Client: My target is a DUF1439 domain-containing protein from Burkholderiales, with this sequence: MRMWLAMVALGLLLGCSPEYNWRQMDVAGGMVQALFPDRPDVVRRTLKFAGQDVDFTMTAATVNGAVFAVGYAKLPEALVRDKAGRVRMGQTVVASFYQNLGIDVPDQLPAFGRPFDITGRPDGKKTMRLRAVTWVLPHALVEGIVTARADEFPESQANEFLQGLKAGDQ

The starting design is a 68-residue minibinder: MSKEEGKFIARFFAANVFLGVLIDDEKERKYAFKKLAELFEEIKDKSYEEKRKALDKFLDEFEKRNNQ

How does it sit?

Consultant: Its first helix lays Phe13, Ala14, Val17, Phe18 and Val21 across largely hydrophobic strands of the target. The second helix meets target Ser96, Gln99 and Asn100, while Asp60 and Glu63 on the third form salt bridges with target Arg45. All structures and outcomes here come from modelling, so they are plausible but unmeasured.

Client: With that as the reference, what about changing binder arginine 29 to phenylalanine and glutamate 63 to isoleucine?

Consultant: Arg29, on the second helix, touches target Ser96 and hydrogen-bonds to Gln99; Glu63 pairs with target Arg45. Predicted binding is essentially unchanged, so the reference stays. The binder shifts, with Phe29 against target Gln99 and Asn100, and Ile63 against Arg45 and Leu47. New salt bridges, including binder Asp56 to target Arg45, may offset the lost polar contacts.

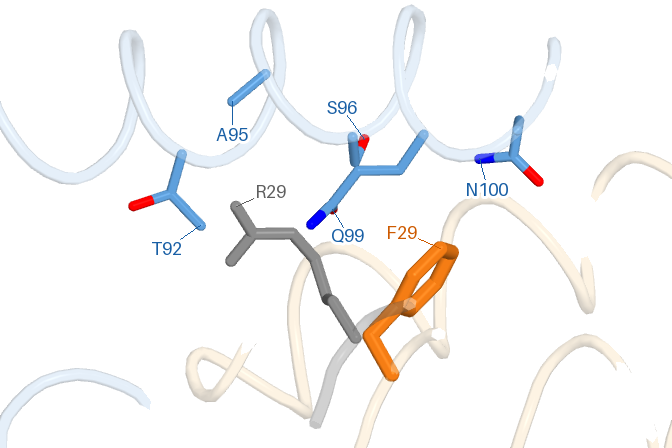
Arginine 29 to phenylalanine near target Gln99 and Asn100, with the old side chain gray, the new one orange and target residues blue. Here and below, any dashes link polar atoms that lie close in one sampled model; some don't hold up in repeat predictions, and the text doesn't count them.

Client: And lysine 7 to arginine?

Consultant: Lys7, on the first helix, rests against target Asp41. The substitution is predicted to be neutral and is not kept. Arg7 forms a salt bridge with that aspartate, but exchanging one positive group for another apparently adds little.

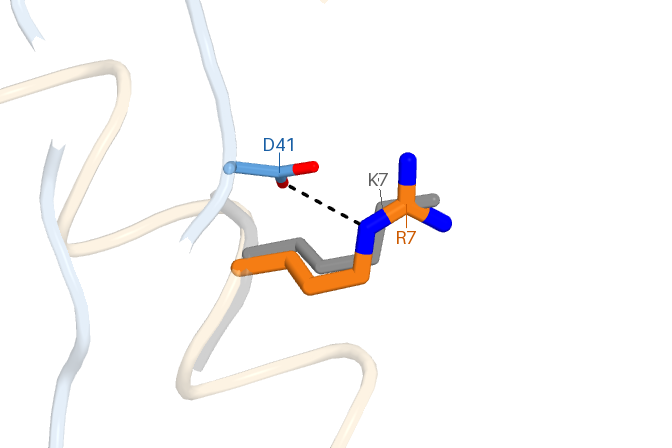
Lysine 7 to arginine, beside target Asp41.

Client: What does isoleucine 9 to lysine do?

Consultant: Ile9, also on the first helix, lies against target Thr62. The modelled interface improves, and this design becomes the reference. Lys9 only grazes Thr62, while binder Val17 gains contact with target Phe56. A flexible, charged side chain may suit this polar spot, though the contacts offer no clear explanation.

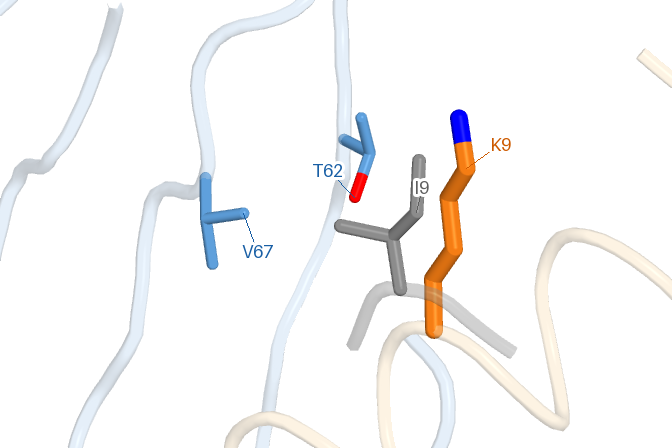
Isoleucine 9 to lysine, near target Thr62 and Val67.

Client: How about glycine 6 to alanine, alanine 10 to lysine and valine 17 to leucine?

Consultant: Along the first helix, Gly6 and Ala10 skim target Asp41, Ala10 also brushes Val43 and Ala60, and Val17 sits on target Phe56 and Met58. Predicted affinity falls. Lys10 pairs with Asp41 and Leu17 reaches target Phe97 and Ile145, but binder Phe18 loses Met58. The added bulk may disturb the helix's seating, though no single substitution can be blamed.

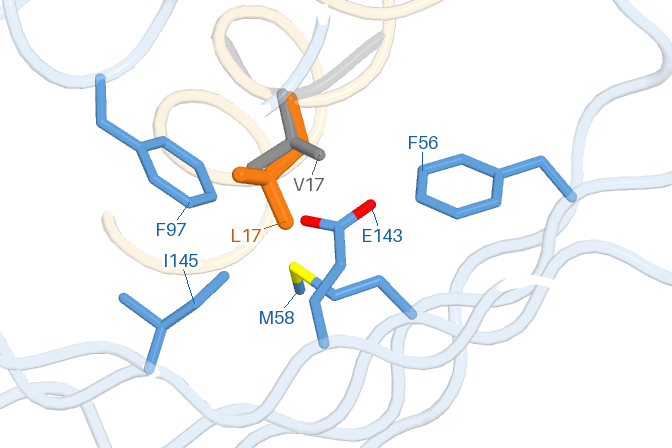
Valine 17 to leucine, among target Phe56, Met58, Phe97 and Ile145.

Client: On the third helix, what about leucine 59 to valine, aspartate 60 to phenylalanine and asparagine 67 to alanine?

Consultant: Leu59 leans on target Arg45, Asp60 pairs with its charge, and Asn67 brushes target Lys48. Predicted binding is greatly reduced. Val59 still meets Arg45, but Phe60 hardly does, and Ala67 has no lasting partner. The lost salt bridge is a plausible cause, although it is not isolated.

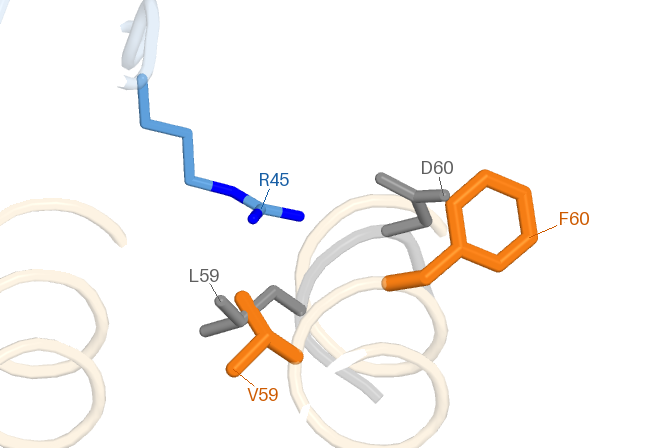
Leucine 59 to valine and aspartate 60 to phenylalanine, around target Arg45.

Client: And glycine 6 to alanine with alanine 14 to isoleucine?

Consultant: Gly6 skims target Asp41, while Ala14, midway along the first helix, contacts target Val43 and Met58. Predicted affinity rises, and both substitutions join Lys9 in the reference. Ile14 keeps those partners and adds target Ala60, Ala6 makes a backbone hydrogen bond to target Thr62, and binder Lys9 bonds to the backbone of target Gly65. Fuller hydrophobic packing and a steadier helix could both contribute.

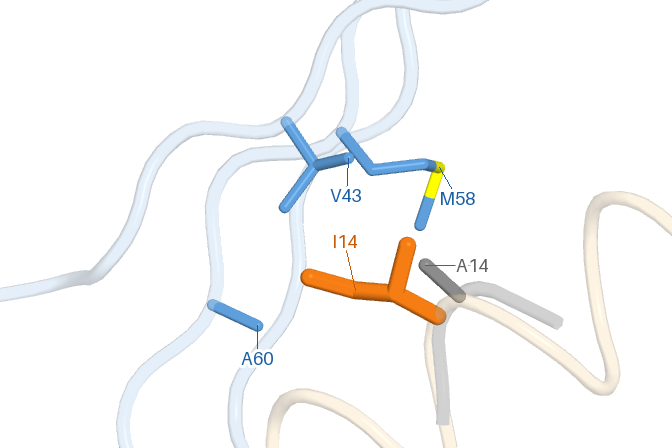
Alanine 14 to isoleucine, with target Val43, Met58 and Ala60.

Client: What follows from asparagine 16 to histidine and glutamate 63 to methionine?

Consultant: Asn16, on the first helix, touches target Asn100, and Glu63 has its salt bridge to target Arg45. The modelled interface deteriorates. His16 hydrogen-bonds to Asn100, and Met63 lies along target Arg45 and Leu47 without pairing charges. Either substitution could be responsible.

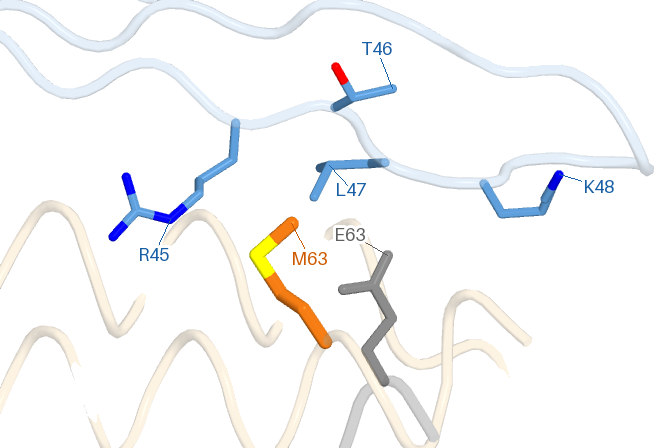
Glutamate 63 to methionine, near target Arg45 and Leu47.

Client: Suppose glutamate 63 to methionine comes with valine 17 to serine?

Consultant: Val17 rests on target Met58, and Glu63 pairs with target Arg45. The combination is predicted to be deleterious. Met63 again trades the salt bridge for packing. Ser17 still reaches Met58, but a hydroxyl is probably a poor match for that nonpolar neighbour.

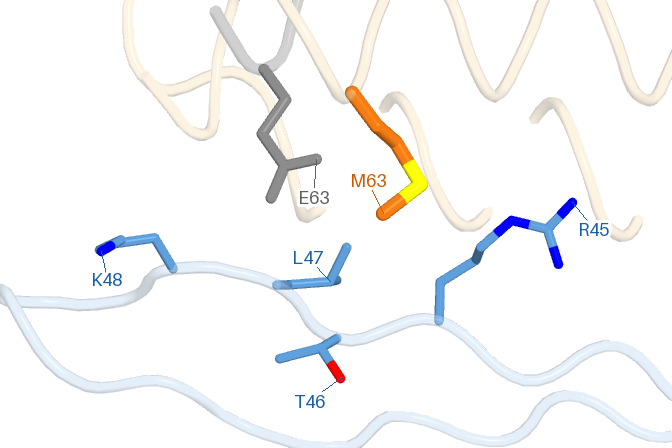
Glutamate 63 to methionine, alongside target Arg45 through Lys48.

Client: And those two substitutions plus leucine 22 to isoleucine?

Consultant: Leu22, late in the first helix, contacts target Leu47, while Val17 and Glu63 meet target Met58 and Arg45. Predicted binding is reduced relative to the reference. Ile22 keeps Leu47 and Ser17 keeps Met58, but Met63 lacks the salt bridge. Rebranching the leucine apparently cannot make up for the other changes.

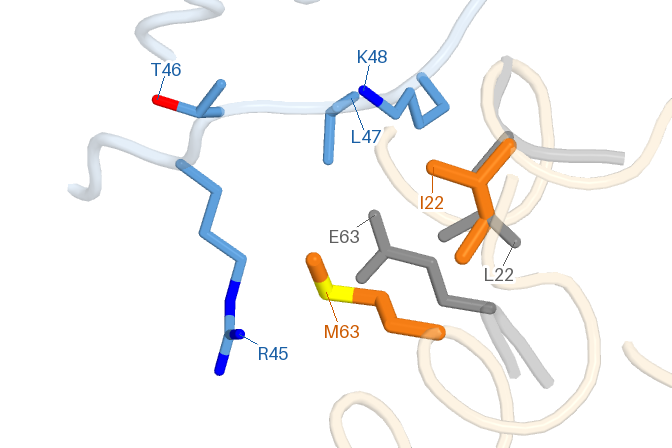
Glutamate 63 to methionine and leucine 22 to isoleucine, by target Arg45 and Leu47.

Client: What about alanine 6 to arginine, aspartate 24 to tyrosine and glutamate 26 to lysine?

Consultant: Ala6 and the second helix's Glu26 hydrogen-bond through their backbones to target Thr62 and Gln99, respectively; Asp24, in a loop, grazes target Phe49. Predicted affinity holds about level, and the reference stands. Both bonds survive, presumably because they need no particular side chain, and Tyr24 only brushes target Phe49 and Thr92.

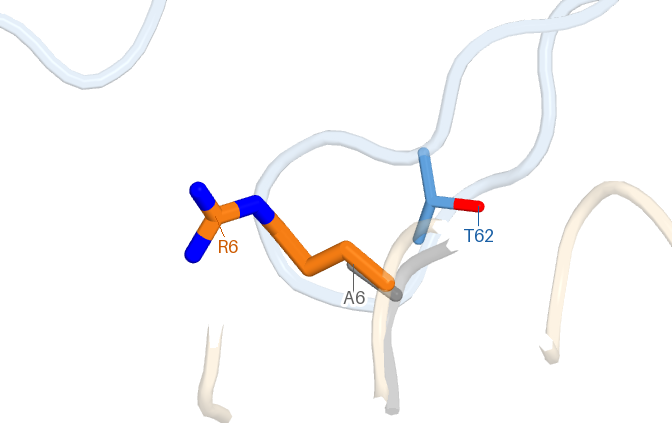
Alanine 6 to arginine, beside target Thr62.

Client: How does phenylalanine 13 to tryptophan fare?

Consultant: Phe13 nestles among target Val67, Ala69, Ile145 and Thr147. With this substitution, the modelled interface deteriorates. Trp13 reaches target Asn100 and Leu130 but loses Ala69, suggesting that the larger ring fits less well despite touching more.

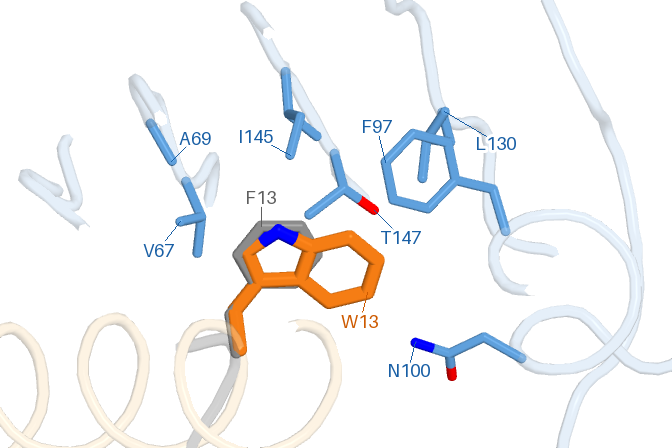
Phenylalanine 13 to tryptophan, among target Val67, Ala69, Leu130, Ile145 and Thr147.

Client: And lysine 7 to phenylalanine, glutamate 26 to asparagine and phenylalanine 33 to histidine?

Consultant: Lys7 touches target Asp41. On the second helix, Glu26 bonds to target Gln99, and Phe33 covers Gln99 and Asn100. Predicted affinity falls. Asn26 and His33 retain those partners, whereas Phe7 only skims target Arg39 and Asp41. Removing a positive charge near the aspartate may matter, as may the more polar ring at 33.

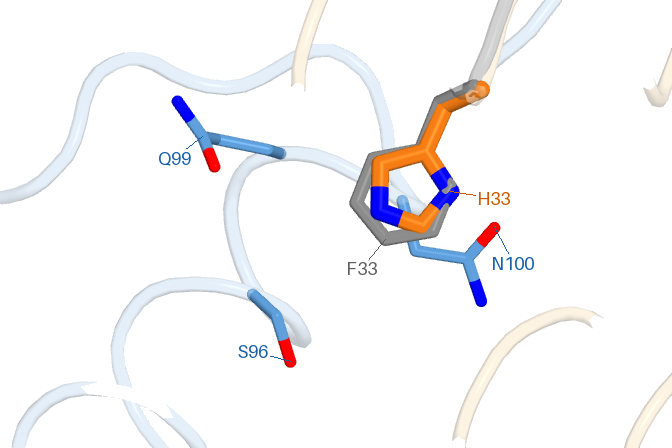
Phenylalanine 33 to histidine, near target Ser96, Gln99 and Asn100.

Client: What does glutamate 63 to methionine do alone?

Consultant: It replaces one of target Arg45's acidic partners, and predicted binding is reduced. Met63 contacts target Arg45 and Leu47, binder Asp56 picks up the arginine, and binder Leu22 and Asn67 lose their contacts. Glutamate's charge probably helps here, although the neutral design with Ile63 and Phe29 suggests that its loss can be offset.

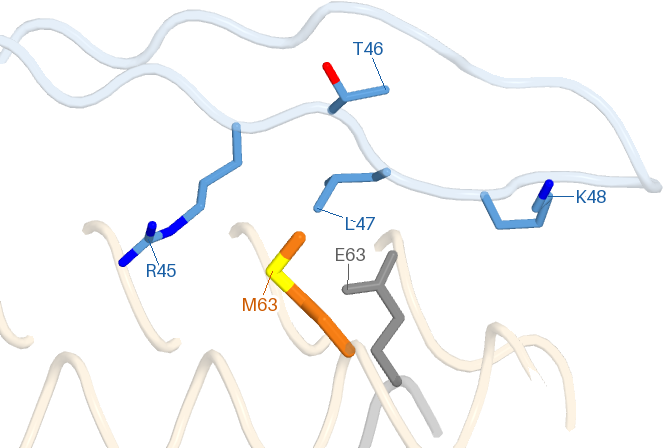
Glutamate 63 to methionine, with target Arg45, Thr46, Leu47 and Lys48.

Client: How about phenylalanine 18 to alanine, leucine 22 to methionine and glutamate 63 to arginine?

Consultant: Phe18 spans target Val43, Arg45, Leu47, Phe56 and Met58; Leu22 shares Leu47, and Glu63 pairs with Arg45. This design is predicted to be strongly deleterious. Ala18 and Met22 contact only Leu47, and Arg63 just grazes target Thr46. Removing the ring probably leaves a hydrophobic gap, compounded by the charge reversal near Arg45.

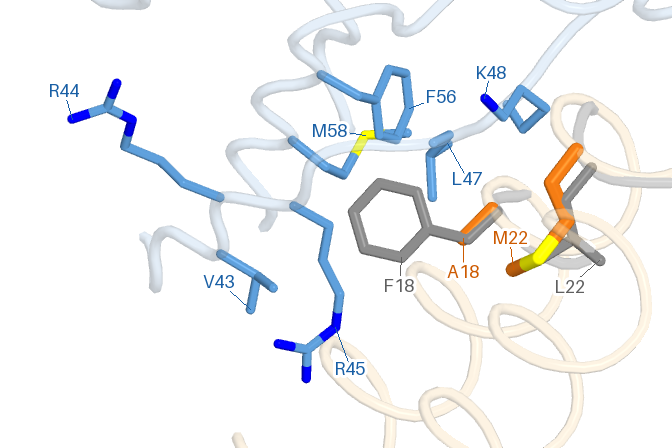
Phenylalanine 18 to alanine and leucine 22 to methionine, over target Val43, Arg45, Leu47, Phe56 and Met58.

Client: And asparagine 16 to histidine by itself?

Consultant: Asn16 lies against target Asn100. Predicted affinity falls with the exchange. His16 gains a hydrogen bond there, but binder Phe33 loses Asn100, and binder Leu22 and Asn67 lose target Leu47 and Lys48. The new bond may not repay the disturbed packing in this reference.

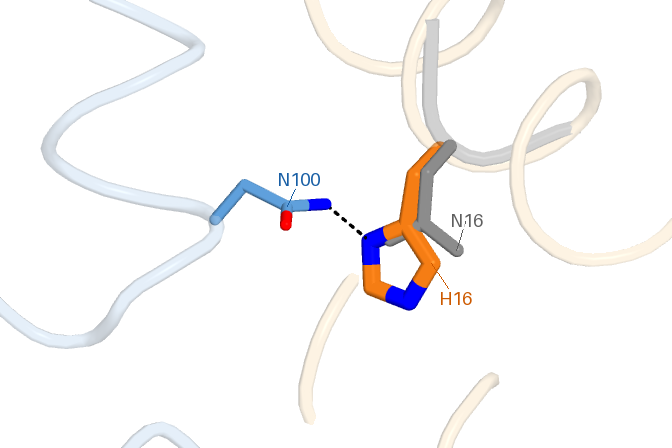
Asparagine 16 to histidine, beside target Asn100.

Client: What of lysine 7 to leucine with leucine 22 to valine?

Consultant: From opposite ends of the first helix, Lys7 contacts target Asp41 and Leu22 contacts target Leu47. The modelled interface deteriorates sharply. Leu7 stays by Asp41, but the binder shifts, Val22 meets target Lys48, and the hydrogen bonds to target Thr62 and Gly65 disappear. Losing charge at one end and reach at the other may unseat the helix.

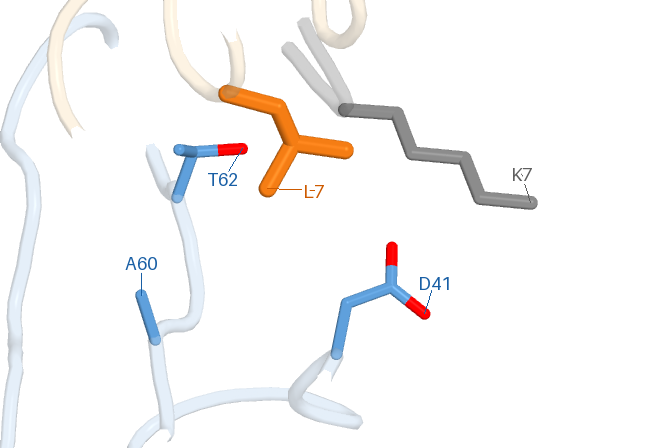
Lysine 7 to leucine, near target Asp41, Ala60 and Thr62.

Client: And asparagine 16 to histidine, valine 21 to leucine and phenylalanine 62 to tyrosine?

Consultant: Asn16 touches target Asn100, and Val21 sits on target Leu47 and Phe56; binder Phe62, on the third helix, has no consistent target partner. Predicted binding is improved, making this the reference. His16 bonds to Asn100, Leu21 bridges target Leu47 to Val93 and Ser96, and binder Asp56 engages target Arg45. Tyr62 stays off the interface. Since His16 alone is unfavorable, Leu21's longer reach is an attractive explanation, but Tyr62 or the combination could matter too.

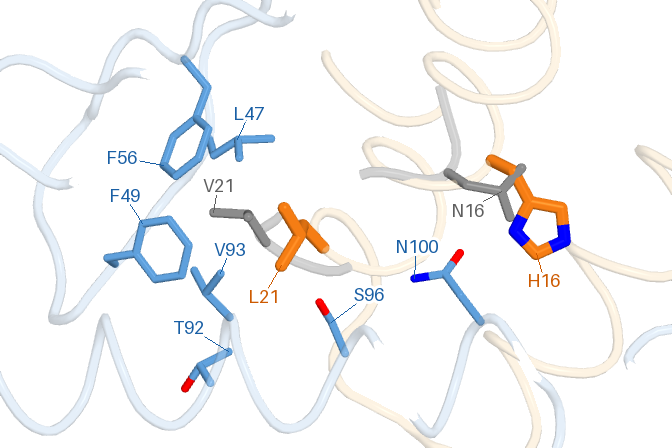
Valine 21 to leucine and asparagine 16 to histidine, with target Leu47, Val93, Ser96 and Asn100.

Client: What about methionine 1 to phenylalanine and alanine 10 to aspartate?

Consultant: Met1, at the binder's tip, brushes target Thr62 and Gly65; Ala10 fits against target Ala60 and Ala61, its backbone bonding to Thr62. The pair is predicted to be deleterious. Phe1 meets target Asn64. Asp10 hydrogen-bonds to Thr62 but sits close to target Asp41, and binder Ala6 loses its backbone bond. Repulsion between the aspartates is a likely contributor.

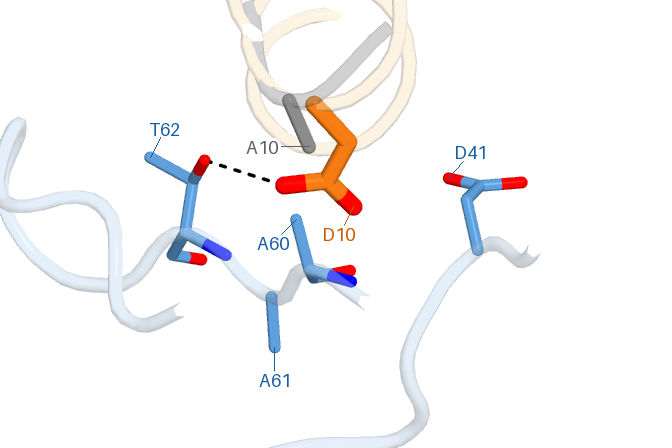
Alanine 10 to aspartate, among target Asp41, Ala60, Ala61 and Thr62.

Client: Which design is best overall?

Consultant: The one carrying Ala6, Lys9, Ile14, His16, Leu21 and Tyr62. Its predicted binding is greatly improved over the start, and its interface is modelled with confidence. Its sequence is: MSKEEAKFKARFFIAHVFLGLLIDDEKERKYAFKKLAELFEEIKDKSYEEKRKALDKFLDEYEKRNNQ

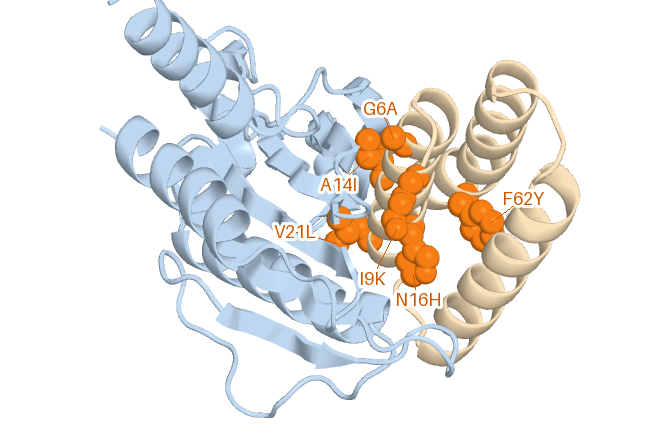
The final complex, with the target pale blue, the binder pale orange and side chains that differ from the start as orange spheres.

Client: So what does this target want from a binder?

Consultant: The predictions favor a closely fitted hydrophobic face on the first helix: phenylalanines at 13 and 18, with aliphatic Ile14, Val17, Leu21 and Leu22. Around it, they favor lysine at binder position 9, a positive residue at 7 facing target Asp41, a small one at 10, and acidic residues at 56, 60 and 63 around target Arg45. Several of these preferences rest on substitutions made together.

They argue against tryptophan at 13 and methionine at 63. Less directly, they discourage shrinking binder Phe18 or Leu22, putting a charge at 10, or removing one at 7 or 60. An extra contact or hydrogen bond does not by itself raise predicted affinity, particularly when existing packing or charge pairing is lost in exchange.